User: The target is a bacterial antitoxin, or one domain of it: MLRREYKLFKSVENRNALTVLYNREDYKIITTFMITEVTDFYLDVREALESVISGSMEEYAFDGNLLGIEIGKEITEVYFQFEEEILGGPCFIPTNELYKLVLEWKEMEDKMHRGEDIFPVILED

The starting design is a 65-residue minibinder: QEPDFLVVNVYKDPDEYDIDGEVDVQLTLFYDDDDGNLYFKNYLGTAEWDASRQLITSLDVKFVG

Predicted structure:
């Protein structure tokens, strides 16, 4: 099952920031997607996923700062837009799974911003 | 070597967020070693800022340490 460890790390600006570690090697890019794109564009990402899940759209593409996603009804591709040879990817992840992880990330991020002293948090399905 | 995760920092004056143009960026690749310590590699360079989307649309960086 998918294990998720939410923990704090020190950013280069010496502030606490949130990361998540998965027990799947191919999900490393998903961590970066959460940190770089969901943090800044949560509503856009959530609405894009919801539009395809609900059937309003057959597919949808979202491009953020570093990563893009191509959302299909069953599978979403997550990829780096630049420097793929260094950074890796792509990852193909079930669309419903990515959606649940995006919502969970936002919940954990909100808890961190409220100052909750709960980290690290380990969740398993 | 694929990083465990990475972060981009965009250095842009907030007063100029509505202006297109070149911005300085730092890309930091984080690696979690077997002992649970994080180490990182820094890349510095530039990107093109798209004011209408409030994000970068290019990336041109080089390793610095």
């Amino acid at each position: 099952m998918l294990r998720r460890e939410y923990k704090l790390f020190k950013s280069v600006e010496n502030r606490n920031a949130l990361t998540v570690l998965y027990n799947r090697e191919d999900y490393k890019i998903i961590t970066t997607f959460m940190i770089t794109e969901v943090t800044d564009f949560y509503l856009d990402v959530r609405e894009a996923l919801e539009s395809v899940i609900s059937g309003s759209m057959e597919e949808y593409a979202f491009d953020g700062n570093l990563l893009g996603i191509e959302i299909g009804k069953e599978i979403t591709e997550v990829y780096f837009q630049f420097e793929e040879e260094i950074l890796g990817g792509p990852c193909f992840i079930p669309t419903n799974e990515l959606y649940k992880l995006v919502l969970e990330w936002k919940e954990m991020e909100d808890k961190m911003h409220r100052g909750e002293d709960i980290f690290p948090v380990i969740l398993e399905d | 070597q694929e990083p465990d995760f990475l972060v981009v920092n965009v250095y842009k004056d907030p007063d100029e967020y509505d202006i297109d143009g070149e911005v300085d960026v730092q890309l930091t690749l984080f690696y979690d070693d077997d002992d649970g310590n994080l180490y990182f590699k820094n890349y510095l360079g530039t990107a093109e800022w798209d004011a209408s989307r409030q994000l970068i649309t290019s990336l041109d960086v080089k390793f610095v340490g």

Where do they meet?

Model: The binder's first strand sets Phe5 among target Phe9, Thr19, Thr31 and Ile35, while binder Asp4 forms a salt bridge with target Lys28. Its fifth strand runs past target Phe41, Gly64, Asn65 and Phe82. All structures and outcomes here come from computed models of the complex, not from measurements.

User: What does the replacement Tyr11Arg do in the binder?

Model: It comes out level with the start in the prediction. Neither side chain holds a steady target contact from this first-strand position, which may be why the added charge matters little. The start remains the running best, the design each trial builds on and is compared with.

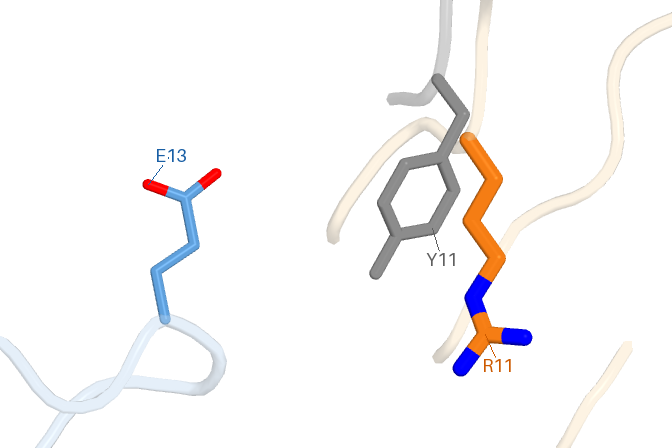
Tyr11Arg is shown with target Glu13, with the old side chain gray, the new one orange and the target residue blue. Dashes in these pictures mark polar contacts in a single prediction; the text goes by what most predictions agree on, which may be fewer bonds.

User: What about Glu2His?

Model: This comes out ahead and becomes the running best. Glutamate in this binder loop only grazes the target, whereas histidine hydrogen-bonds to the backbone of target Glu85 and rests against Leu87 and Gly88. Either those contacts or the removal of a negative charge near an acidic stretch could account for the gain.

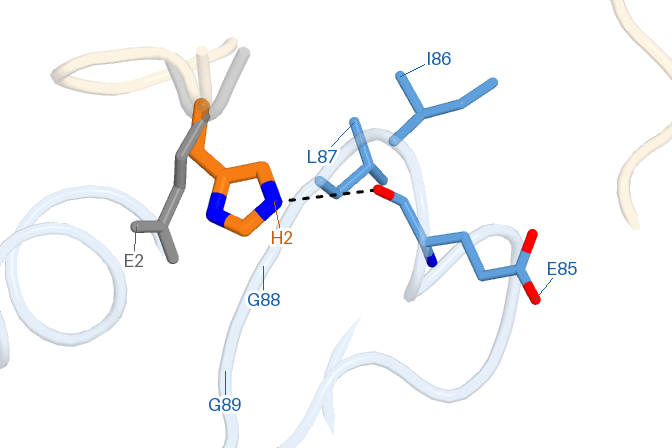
Glu2His is shown with target Glu85, Leu87 and Gly88.

User: And Asp32Tyr?

Model: The prediction puts it ahead, so it is carried forward. This second-strand position trades a salt bridge with target Lys7 for packing against Lys7 and Leu21. An aromatic ring plausibly suits that patch because it can cover both the leucine and the lysine's hydrocarbon stem.

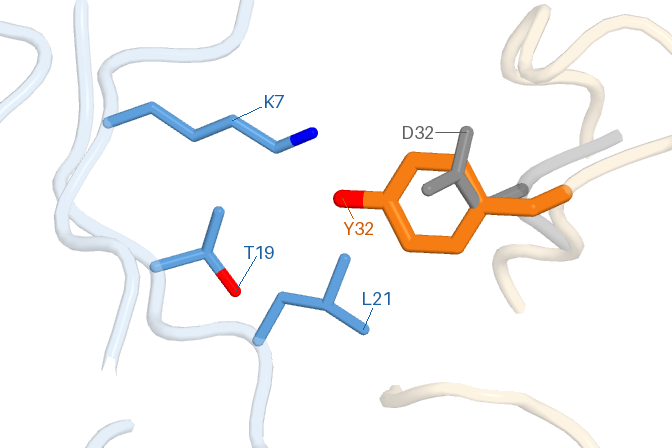
Asp32Tyr is shown with target Lys7, Thr19 and Leu21.

User: How does Arg53Asp + Ile56Val fare?

Model: It falls far behind the running best. Binder loop residue 53 loses its hydrogen bond to the backbone of target Asp63, while binder Val56 keeps isoleucine's backbone hydrogen bond and packing with target Asn65. Placing one aspartate near another may be unfavorable, though the trial does not separate the replacements.

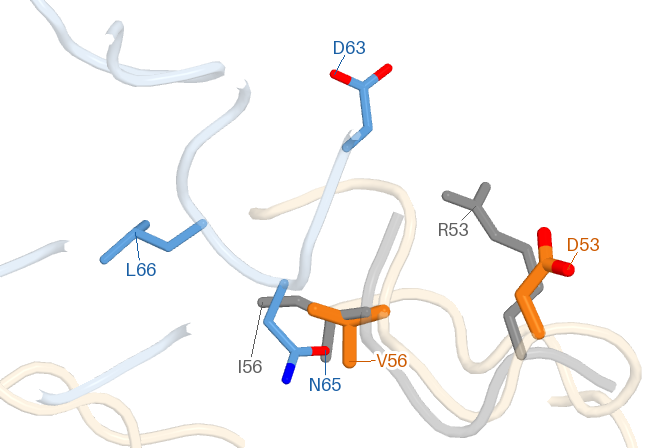
Arg53Asp + Ile56Val is shown with target Asp63, Asn65 and Leu66.

User: What happens with Gln54Val + Ser58Leu, in the fifth strand?

Model: The pair comes out behind. Binder Leu58 reaches target Leu66 and Phe82, while position 54 stays marginal. However, binder Leu59 loses target Phe82 and binder Tyr32 loses target Lys7, so the new hydrophobic contacts may come at the expense of existing ones.

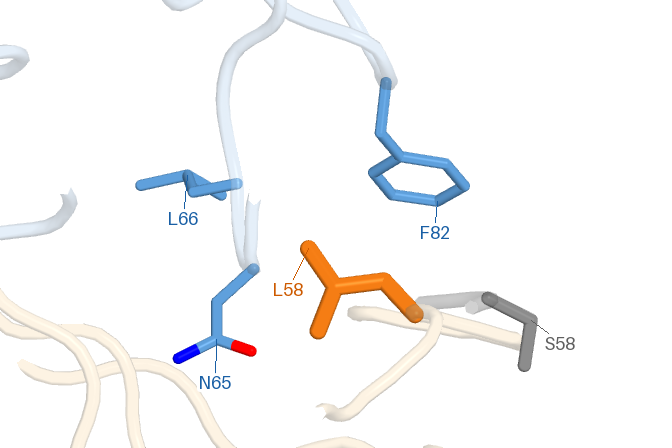
Ser58Leu is shown with target Asn65, Leu66 and Phe82.

User: What about Phe5Leu + Leu27Arg + Ile56Thr?

Model: It lands far behind, and the prediction cannot place the binder reliably, so there are no new contacts to read. The replacements shrink the side chain facing target Phe9 and Ile35, put a charge near target Leu87, and make the residue against target Asn65 more polar. Any of these could contribute.

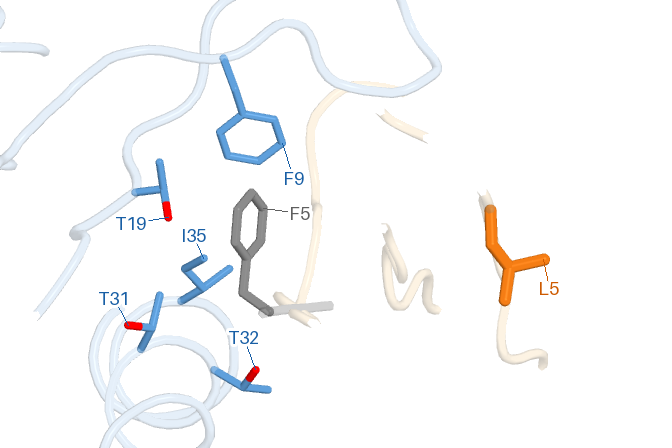
Phe5Leu, laid onto the earlier design's pose, is shown with target Phe9, Thr19, Thr31 and Ile35.

User: And His2Gln + Leu55Tyr?

Model: This also comes out far behind. Glutamine still lies against target Leu87 and Gly88, with its hydrogen bond moved from the backbone of Glu85 to that of Leu87. Tyrosine keeps target Phe41 and Asn65 but loses Gly64, and binder Val7 and Tyr32 lose target Phe9 and Lys7, respectively. The ring may be too bulky here, but its effect is not isolated.

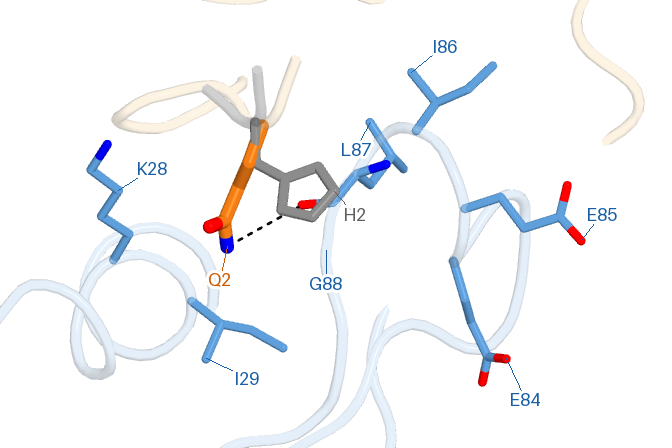
His2Gln is shown with target Glu85, Leu87 and Gly88.

User: What does His2Asp + Trp49Tyr do?

Model: It trails the running best. Aspartate gives up histidine's hydrogen bond and merely brushes target Leu87 and Gly88. Binder position 49, in the fourth strand, has no steady target contact either way. The result fits an acid being unwelcome at position 2, although losing tryptophan could also affect the binder's fold.

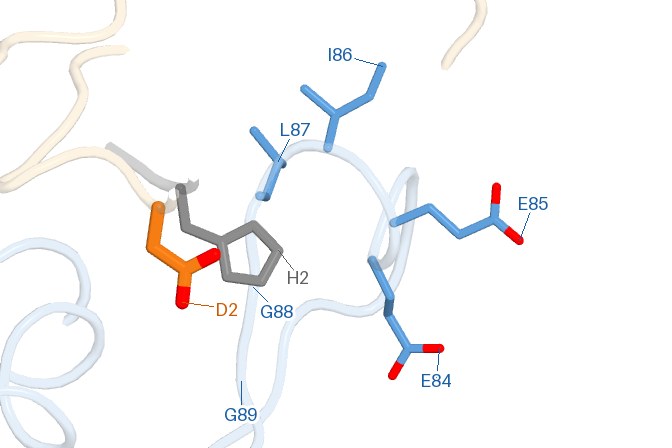
His2Asp is shown with target Glu84, Glu85, Leu87 and Gly88.

User: How about His2Phe + Phe5Ile + Ile56Trp?

Model: The prediction places it far behind, with the binder shifted on the target. Binder Phe2 loses histidine's contacts, and Ile5 keeps target Thr19 and Thr31 but not Phe9 or Ile35. Binder Trp56 leaves target Asn65 and forms backbone hydrogen bonds with Gln81 and Glu83. The new arrangement apparently fails to compensate for the old one.

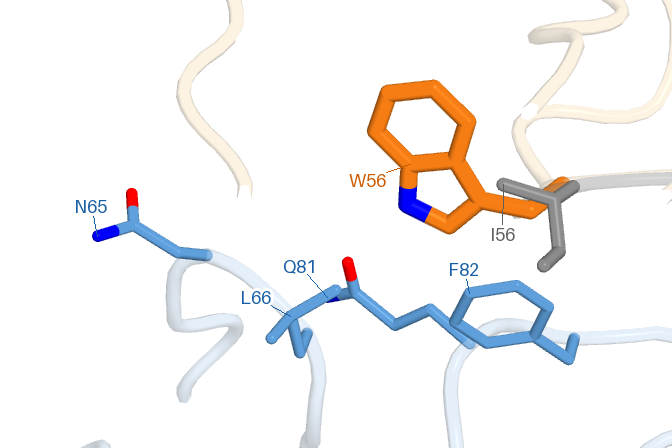
Ile56Trp, with the old binder laid onto the new pose, is shown with target Asn65, Gln81 and Phe82.

User: And Leu6Ala + Leu55Arg?

Model: This pair comes out ahead and becomes the running best. Alanine keeps the first strand's backbone hydrogen bond to target Thr32 but sheds leucine's packing against Thr32, Phe80 and Leu87. Arginine stays against target Gly64 and Asn65, leaves Phe41 and hydrogen-bonds to the backbone of Asp63. A long, positive side chain may suit that acidic neighborhood, but neither replacement can be credited alone.

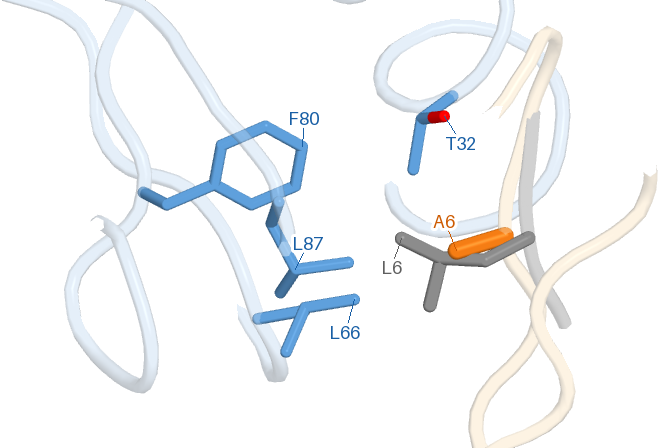
Leu6Ala is shown with target Thr32, Leu66, Phe80 and Leu87.

User: What about Val8Leu + Val10Ile + Thr57Ser?

Model: It moves ahead, and all three are carried forward. Binder Leu8 adds target Asn65 to its contact with Leu66, and binder Ile10 reaches Asn65 where valine had no steady contact. Position 57 still only skims target Phe82. Elsewhere, binder Phe40 meets target Val12, and binder Arg55 gains a salt bridge with target Asp44. The larger first-strand side chains plausibly fill spare room, though their share is unresolved.

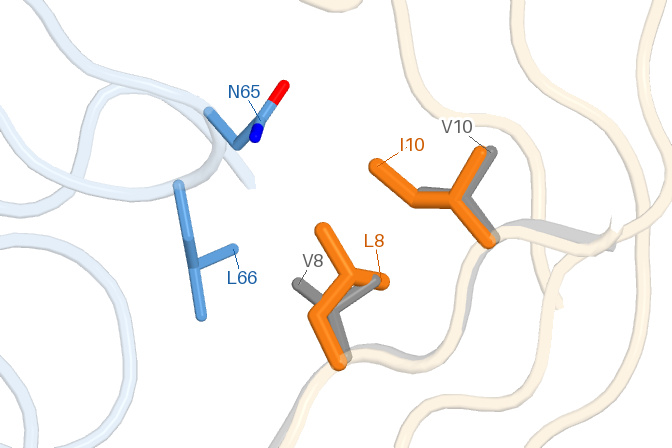
Val8Leu + Val10Ile is shown with target Asn65 and Leu66.

User: How does Phe5Arg + Ser58Asn fare?

Model: It drops far behind. Of phenylalanine's target partners, arginine retains only Ile35, while position 58 remains peripheral. Binder Thr28, Phe30 and Tyr32 also lose target Val12, Phe9 and Lys7, respectively. A likely reading is that a charge in this largely nonpolar pocket unsettles the second strand's contacts too.

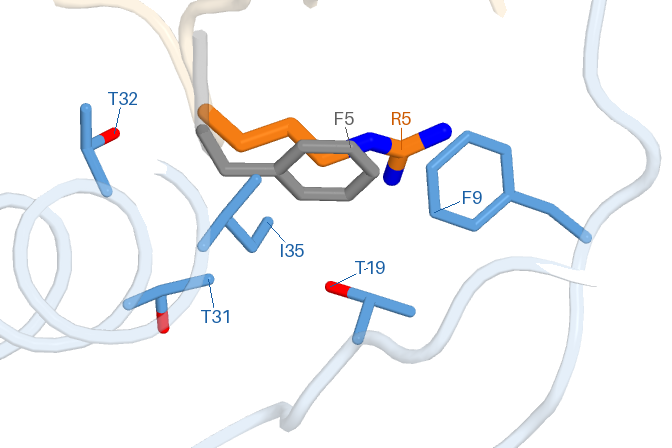
Phe5Arg is shown with target Phe9, Thr19, Thr31 and Ile35.

User: What does His2Ser do alone?

Model: It comes out about level, so histidine stays. Serine loses the hydrogen bond to target Glu85 and hardly reaches Ile86, Leu87 or Gly88. Those contacts therefore look dispensable, suggesting that Glu2His helps mainly by removing the acid.

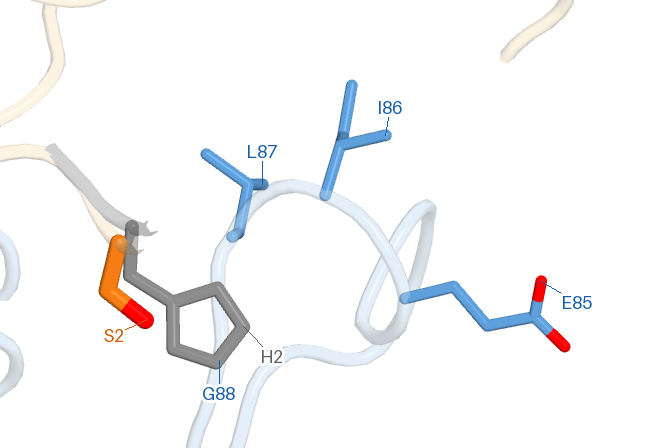
His2Ser is shown with target Glu85, Ile86, Leu87 and Gly88.

User: And His2Ile + Asn37Asp + Ser57Thr?

Model: The prediction is about even, leaving the running best unchanged. Isoleucine keeps only target Leu87, third-strand position 37 has no steady target contact before or after, and threonine grazes target Phe82 as serine does. Another uncharged residue thus seems acceptable at binder position 2.

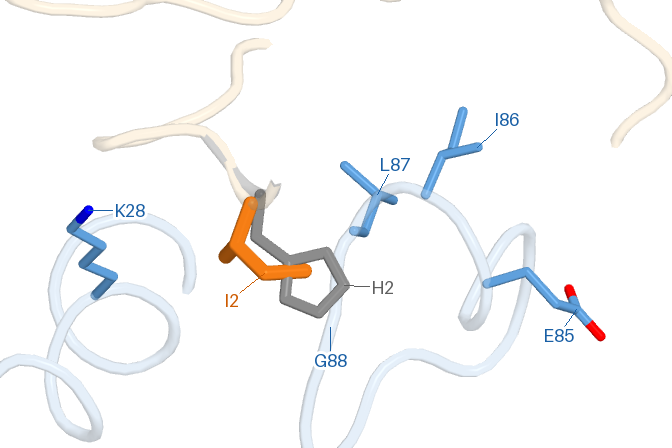
His2Ile is shown with target Lys28, Glu85 and Leu87.

User: What about Pro3Asp + Tyr43Ile + Arg55Leu?

Model: This comes out behind. Binder positions 3 and 43 lose target Leu87 and Ile86, respectively, and binder His2 loses its hydrogen bond and much of its packing. Leucine still meets target Phe41 and Gly64 but cannot make arginine's polar links to Asp44 and Asp63. With losses at separate patches, the cause cannot be assigned to one replacement.

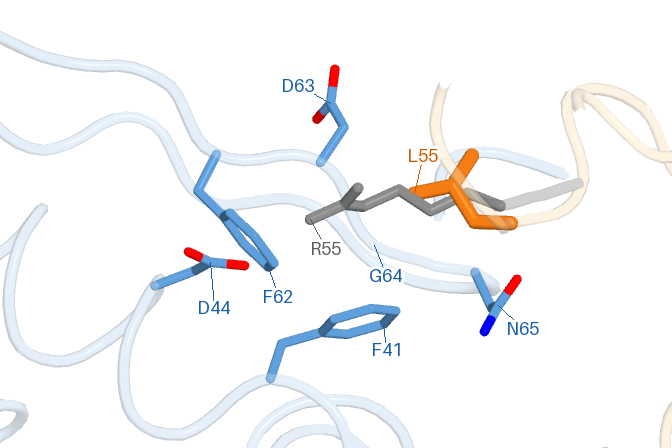
Arg55Leu is shown with target Phe41, Asp44, Asp63 and Gly64.

User: And Arg55Val alone?

Model: It finishes about level, and arginine stays. Valine keeps the contacts with target Phe41, Gly64 and Asn65 without the salt bridge or hydrogen bond, while binder Arg53 takes up a bond to the backbone of target Asp63. Packing may therefore be enough at position 55, perhaps helped by that compensation.

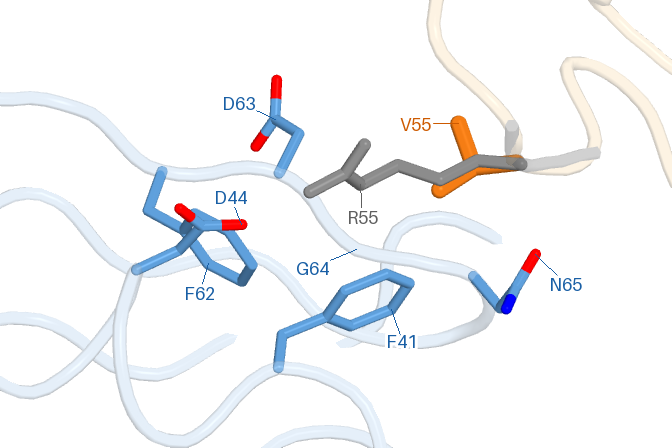
Arg55Val is shown with target Phe41, Asp44, Gly64 and Asn65.

User: What happens with His2Thr + Ser57Thr?

Model: Neither ahead nor behind, it leaves the running best in place. Binder Thr2 retains only target Leu87 from histidine's contacts, and position 57 stays at the fringe of target Phe82. Both positions appear tolerant of small polar side chains.

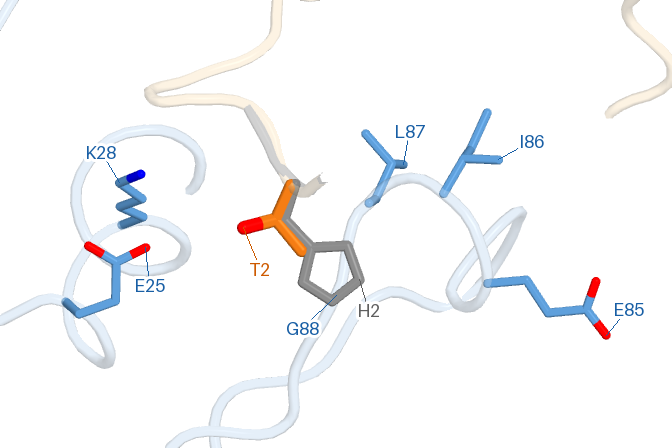
His2Thr is shown with target Lys28, Glu85 and Leu87.

User: Which design ranks highest overall?

Model: The one carrying Glu2His + Leu6Ala + Val8Leu + Val10Ile + Asp32Tyr + Leu55Arg + Thr57Ser: QHPDFAVLNIYKDPDEYDIDGEVDVQLTLFYYDDDGNLYFKNYLGTAEWDASRQRISSLDVKFVG

It comes out far ahead of the start, with a confidently predicted interface.

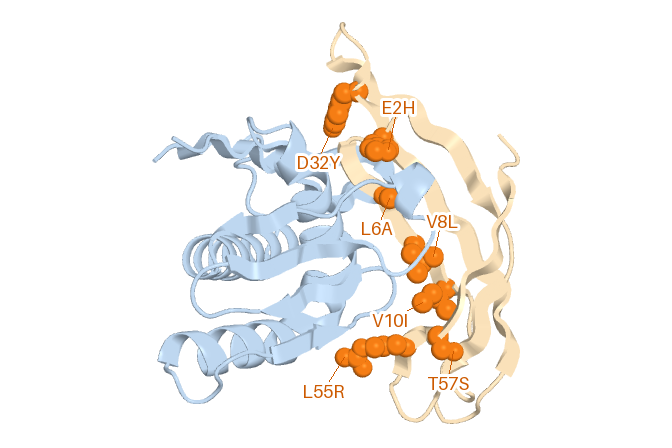
The whole final complex is shown with the target pale blue, the binder pale orange and side chains that differ from the start as orange spheres.

User: What does this target want from a binder?

Model: The predictions favor phenylalanine at binder position 5, against target Phe9 and Ile35, and tyrosine over aspartate at 32, against target Lys7 and Leu21. The leading design keeps backbone hydrogen bonds from binder positions 6 and 56 to target Thr32 and Asn65. Larger aliphatic residues at binder positions 8 and 10, near target Asn65, are favored as part of a combined change. Binder position 55 accepts arginine or valine against target Phe41, Gly64 and Asn65, and position 2 accepts histidine, serine, isoleucine or threonine.

In the binder, the predictions argue against an acid at position 2. Less certainly, because these come only in combinations, they disfavor aspartate at 53, bulky aromatics at 55 or 56, and replacing Phe5, without which every variant tried falls far behind.